# Side-chain requirements of a minibinder against a mycobacterial DUF3887 protein

A proline ends the target chain and marks one edge of the binding site, which extends across several strands to a helical patch of leucine, tyrosine, valine and phenylalanine. The target is a DUF3887 domain-containing protein from Mycobacteriaceae, and the binder has 93 residues. Nothing here rests on binding measurements, and every structure and outcome is a prediction.

Target sequence: MLPDQVALATLDEIVRGDYPAAAADFNPTMQSLLPTQALQQSWDLYQQVFGAYQSHGVPENIQRGDVTVVNVPLQMTRRPGQFRLSVQPDGTVASLTFLKEGVPVP

Starting binder: MKKAKSFEELKKDVLKEAKKYEKKKSGKIAFEIDYKGNKIKLSFSDDGKLFIKVVPLNKKGAIFFPANYEEFGKKNIEEVVDYLLENAKEFLE

Modelled complex:
Amino acid sequence: MLPDQVALATLDEIVRGDYPAAAADFNPTMQSLLPTQALQQSWDLYQQVFGAYQSHGVPENIQRGDVTVVNVPLQMTRRPGQFRLSVQPDGTVASLTFLKEGVPVP
Amino acid sequence: MKKAKSFEELKKDVLKEAKKYEKKKSGKIAFEIDYKGNKIKLSFSDDGKLFIKVVPLNKKGAIFFPANYEEFGKKNIEEVVDYLLENAKEFLE
Repeated sequence: MLPDQVALATLDEIVRGDYPAAAADFNPTMQSLLPTQALQQSWDLYQQVFGAYQSHGVPENIQRGDVTVVNVPLQMTRRPGQFRLSVQPDGTVASLTFLKEGVPVP
Repeated sequence: MKKAKSFEELKKDVLKEAKKYEKKKSGKIAFEIDYKGNKIKLSFSDDGKLFIKVVPLNKKGAIFFPANYEEFGKKNIEEVVDYLLENAKEFLE
């Protein structure tokens, strides 16, 4: 599965509240750091600040070594944001973050 | 619990602690700091990845900011800490 397809599927699962499915492709480090309850807490808090989720824009892929960083623009009811997912060559997720609009990939 | 009175003081204190844990490769960190009533917890994973948890004042829940070194390339720990705290800033007010 292509990195942007992984990111959009993960976002859809988060938006539907299926946090076990959203975390299914996490690598072992991410499974330890961001278990399903923590993922839910992050998304809930993000929406408390940015407003309710409305839609997403077109993903942008950025290559960092072997890792593909996917940025998905988010339309939220109070202010726009972005969903950032890093995908390893084996298709597993190395990082997941909810951000404000305009945060660069370091 | 330690308190930071400014965002710059917060960055200094988090960086100081992050440098200590970077050397240890320890999976458990007890460092927490208060900034404007928000709780910021610093953690390291077993593989040395830096992780910041923010529990904001007067909001339910927590938000998590992992540092994936593959994304950061050859950045130093100060740049990683600065980046993570700037990302967290929306949740500290």

The binder meets this surface through its strands, loops and second helix. Each step introduces one binder mutation into the template, the best design so far, and is judged against it.

## Step 1: F64Y

Binder Phe64, in the fourth strand, rests against target Leu34 and Ala38, while its backbone hydrogen-bonds to Ser42. With tyrosine here, predicted affinity is about the same, and the template stands. The ring keeps both nonpolar contacts, although the backbone bond disappears. The added hydroxyl seems to offer no advantage.

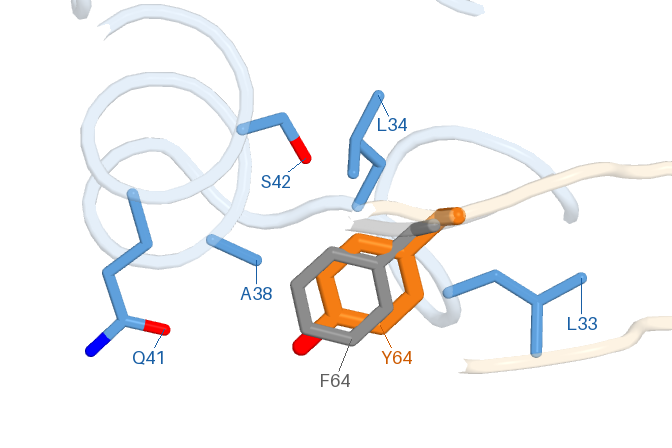
F64Y near target Leu34, Ala38 and Ser42, with the old side chain gray, the new one orange and target residues blue. Here and below, any dashes link polar atoms that lie close in one sampled model; only those that persist from model to model count as bonds in the text.

## Step 2: E70R

This mutation reverses the charge of binder Glu70, a loop residue touching target Val67. The score shows no real difference, so glutamate stays. Arginine retains the contact and adds a salt bridge to target Asp66, whose benefit may be offset by the cost of ordering a long, flexible side chain.

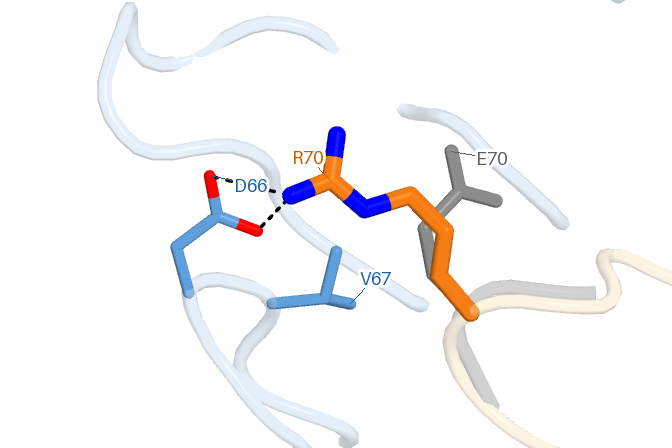
E70R beside target Asp66 and Val67.

## Step 3: A62P

Binder Ala62, in the loop before the fourth strand, forms a main-chain hydrogen bond with target Ser42. The proline variant is a poorer predicted binder. It touches target Gln41 instead, and binder Asp47, Pro56 and Lys59 lose interactions too. Proline has no amide hydrogen and restricts the backbone, either of which could disturb this pairing.

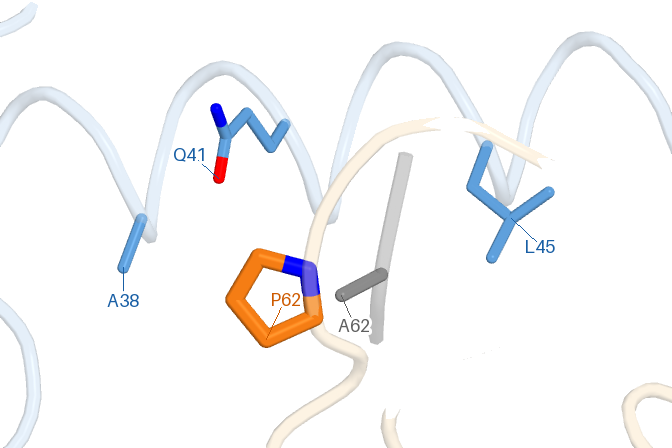
A62P with target Ala38, Gln41 and Leu45.

## Step 4: E71A

From its loop, binder Glu71 lies against target Val69 and hydrogen-bonds to Ser86. Truncation to alanine lowers predicted affinity. The methyl group only grazes the target, and binder Ile63, Asn68 and Glu70 also lose contacts. Glutamate probably helps to hold this loop on the target's strands.

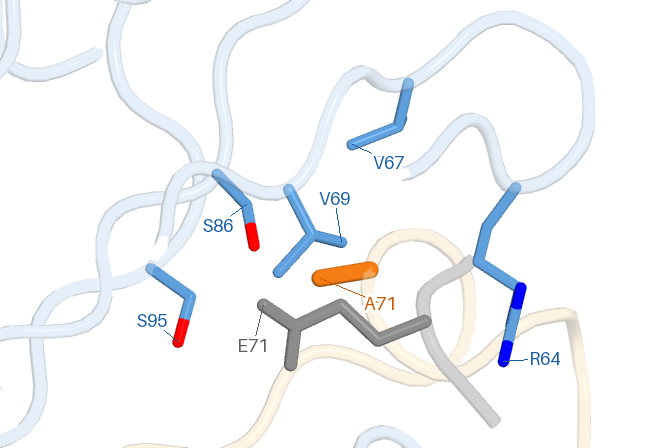
E71A with target Val67, Val69, Ser86 and Ser95.

## Step 5: K49I

Binder Lys49, in the third strand, makes only marginal contact with target Thr29 and Ala94. The isoleucine variant is superior by the score and becomes the template. Ile49 settles against Thr29, although binder Asn68 leaves target Ser95. A branched, nonpolar side chain favors strand geometry and plausibly fits this edge better than a flexible, charged one.

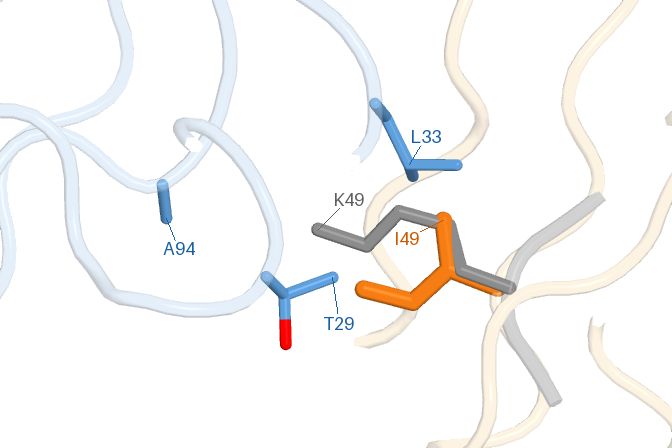
K49I near target Thr29, Leu33 and Ala94.

## Step 6: E70R

In the template carrying Ile49, binder Glu70 still touches target Val67. Arginine now gives a lower predicted affinity. It keeps that contact but forms no salt bridge, so the charge reversal finds no partner. The contacts do not otherwise explain the decline.

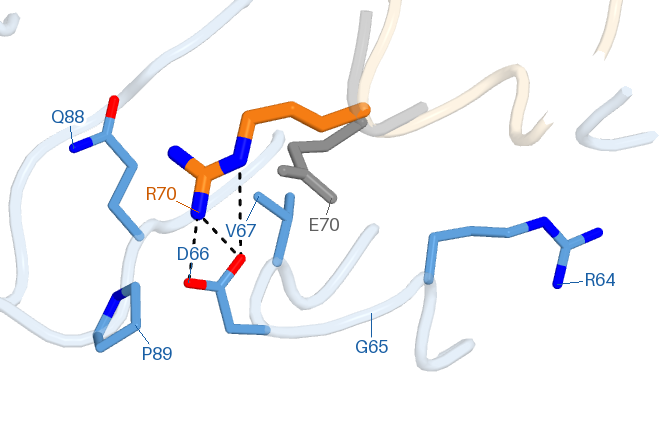
E70R with target Arg64, Asp66, Val67 and Gln88.

## Step 7: P66T

Binder Pro66, in the fourth strand, only brushes target Ser95, Leu96 and Thr97. Threonine leaves predicted affinity essentially unchanged and is not adopted. It contacts target Met30 and Ser95 and hydrogen-bonds to Thr97 and the Leu96 backbone, while binder Ile49 and Asn68 gain contacts. However, binder Lys75 loses target Pro106 and binder Glu90 loses target Phe50, so gains and losses may cancel.

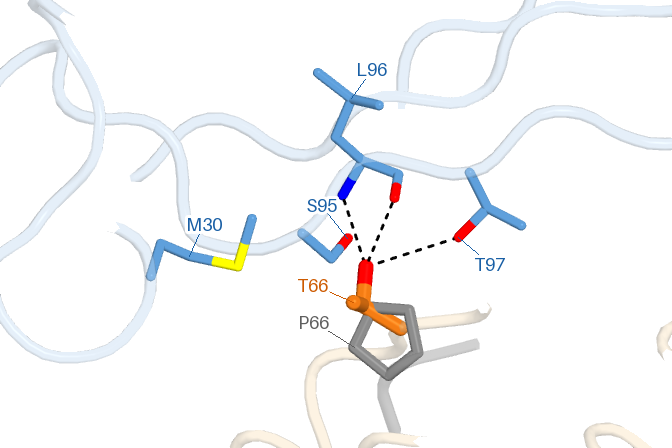
P66T against target Met30, Ser95, Leu96 and Thr97.

## Step 8: Y83G

Binder Tyr83, in the second helix, lies against target Val103 and Pro106 and hydrogen-bonds to Arg84 and the Pro104 backbone. Glycine makes a far poorer predicted binder. The position has no stable contact left, and binder Glu71 parts from target Val69. Tyrosine appears to anchor the target's tail through both ring and hydroxyl, though glycine may also weaken the helix.

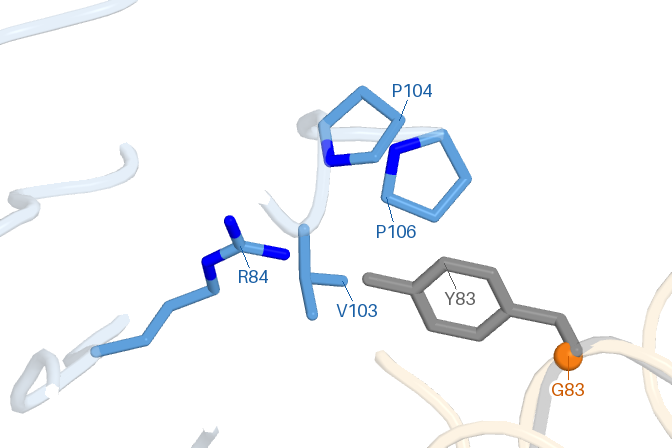
Y83G with target Arg84, Val103, Pro104 and Pro106.

## Step 9: E71D

Aspartate preserves the charge of binder Glu71, which reaches target Val69 and Ser86, but is a methylene shorter. The variant is inferior by the score. Asp71 makes no lasting contact with the target. Together with the alanine result, this suggests that reach matters and that negative charge alone is insufficient.

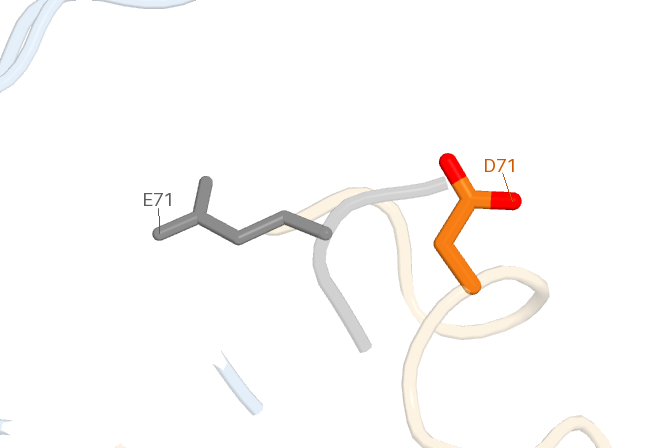
E71D, with the old binder laid onto the new pose and no target residue close enough to draw.

## Step 10: K60S

Binder Lys60, in a loop, engages target Gln48 through a backbone hydrogen bond. Predicted affinity is higher with serine, which joins Ile49 in the template. The bond persists, binder Ala62 gains a further backbone bond to target Ser42, and binder Phe65 reaches target Leu99. The smaller side chain may let the loop and adjoining strand seat more closely.

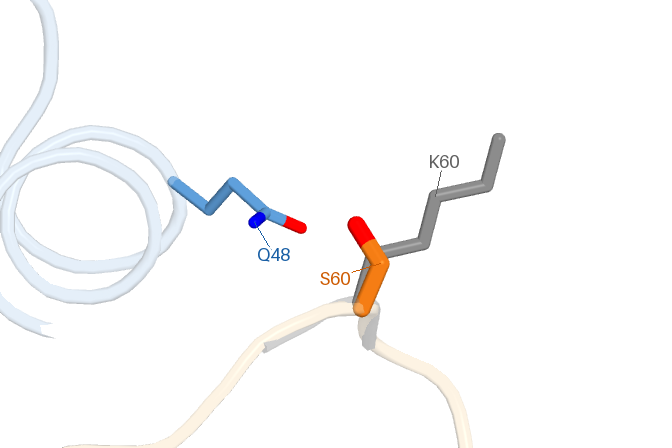
K60S beside target Gln48.

## Step 11: F64I

Isoleucine replaces the ring of binder Phe64, which covers target Leu34 and Ala38. Predicted affinity is much lower. Ile64 merely skims target Leu33, Leu34, Ser42 and Thr97. Hydrophobicity alone seems inadequate, since a short, branched side chain probably cannot span the surface that a flat ring covers.

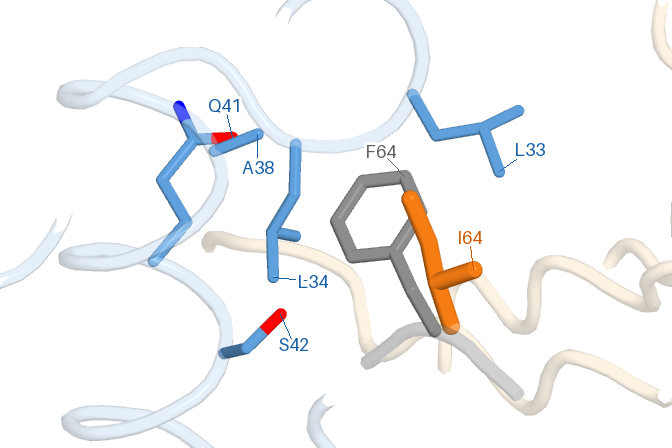
F64I among target Leu33, Leu34, Ala38 and Ser42.

## Step 12: A62P

Proline is now placed at binder position 62 with Ser60 present, where the alanine backbone has added to its bonding with target Ser42. The variant is greatly inferior by the score. No reliable binding arrangement emerges, so its contacts cannot be described. As before, disruption of the backbone pairing is the likely cause.

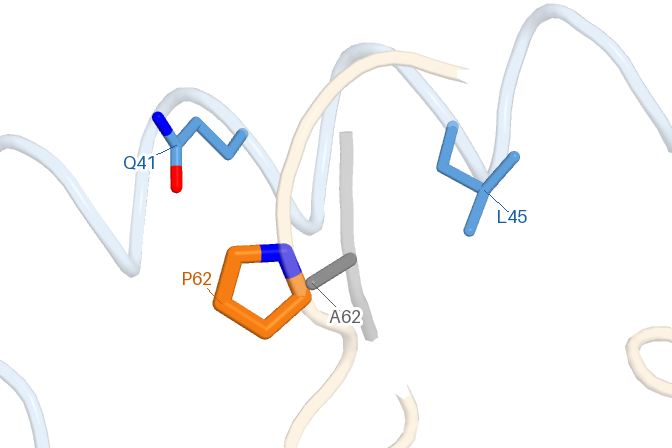
A62P near target Gln41 and Leu45.

## Step 13: K59D

Binder Lys59 extends from its loop over target Leu45, Gln48 and Val49. Aspartate gives a much poorer predicted binder, whose placement on the target is uncertain. Lysine's hydrocarbon stem probably covers this largely nonpolar patch, where a short carboxylate would be ill suited. Length and charge change together, so their effects cannot be separated.

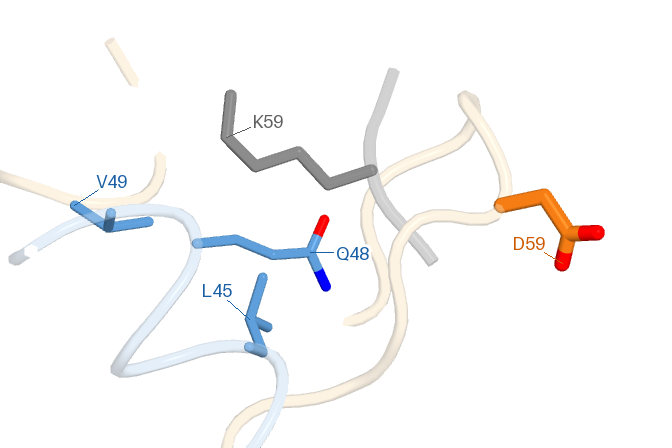
K59D laid onto the earlier design's pose, with target Leu45, Gln48 and Val49.

## Step 14: F64Y

In the template with Ile49 and Ser60, binder Phe64 again rests on target Leu34 and Ala38. Here tyrosine is inferior by the score. It keeps those contacts and hydrogen-bonds to target Gln41 and, through its backbone, Ser42, but binder Ala62 loses a bond to Ser42. The hydroxyl may shift the segment, a change tolerated in the starting design but costly in this one.

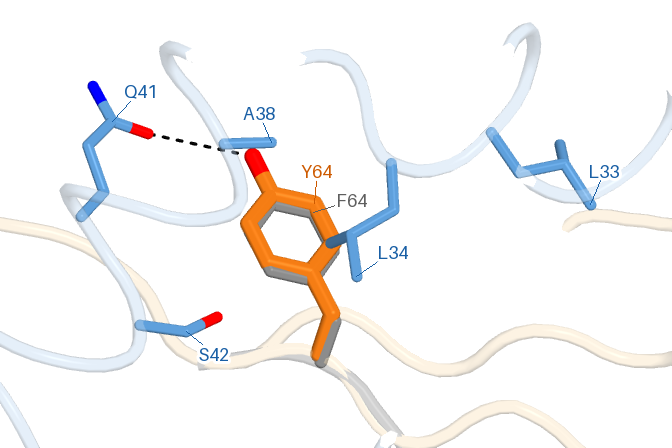
F64Y with target Leu34, Ala38, Gln41 and Ser42.

## Step 15: E70R

Binder Glu70 now touches target Val67 while lying near the like charge of Asp66. On substitution with arginine, predicted affinity is lower. Arg70 forms a salt bridge with Asp66 and a hydrogen bond with target Gln88. Elsewhere, binder Ala62 loses a bond to target Ser42 and binder Glu90 leaves target Phe50. These distant losses may outweigh the improved local electrostatics.

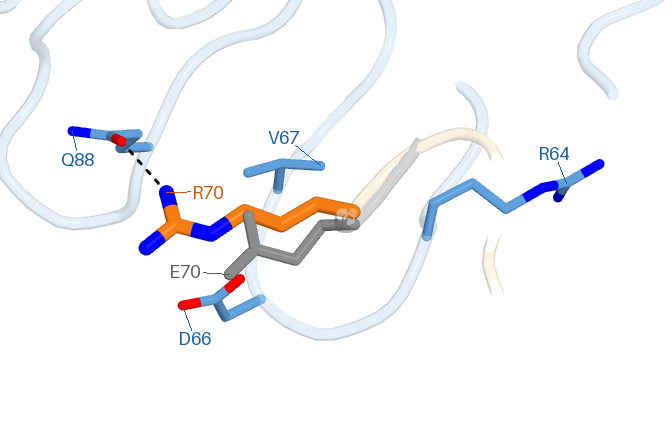
E70R with target Asp66, Val67 and Gln88.

## Step 16: G73V

Binder Gly73 is a loop residue without persistent target contacts. The valine variant is a poorer predicted binder. Val73 touches target Arg64 and makes a main-chain bond with Pro106, but binder Glu70 loses target Val67 and binder Lys75 loses Pro106. Glycine may permit a loop conformation that valine distorts.

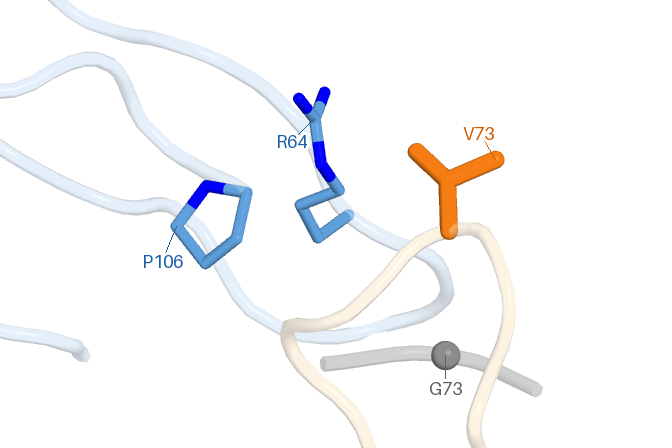
G73V near target Arg64 and Pro106.

## The resulting design

The best design carries K49I + K60S. It is a better predicted binder than the start, and its interface is modelled with confidence.

Final binder: MKKAKSFEELKKDVLKEAKKYEKKKSGKIAFEIDYKGNKIKLSFSDDGILFIKVVPLNKSGAIFFPANYEEFGKKNIEEVVDYLLENAKEFLE

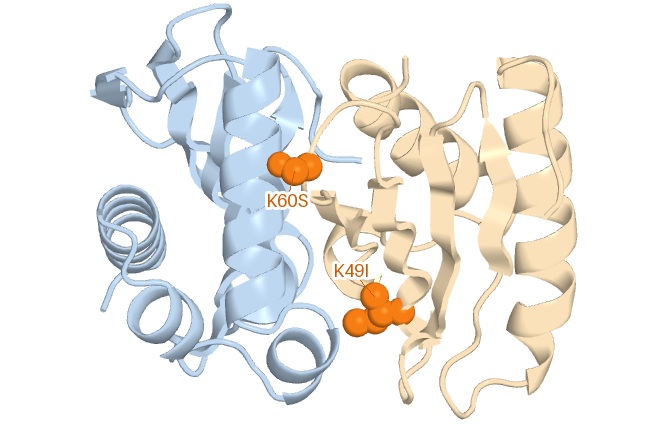
The final complex, with the target pale blue, the binder pale orange and side chains that differ from the start as orange spheres.

## What the target asks of a binder

Along the target's helical patch, the predictions favor a long side chain at binder position 59, as lysine provides, and phenylalanine at 64. Between them, position 62 needs a backbone able to pair with target Ser42, and serine is preferred to lysine at 60. On the other side of the site, the predictions favor binder Tyr83 against the target's tail and Glu71 reaching target Ser86. Isoleucine is preferred to lysine at binder position 49, although its contact with target Thr29 is not prominent in the final model.

Binder Ile63 and Phe91 supply further nonpolar contact around target Tyr46, and binder Glu90 forms salt bridges with target Arg79 and Lys100, but these positions remain untested.

The predictions argue against aspartate at binder position 59, proline at 62, isoleucine at 64, shorter side chains at 71, valine at 73 and glycine at 83. Tyr64, Thr66 and Arg70 can each add polar bonds, yet none raises predicted affinity, so a new interaction should be weighed against the contacts that are lost with it.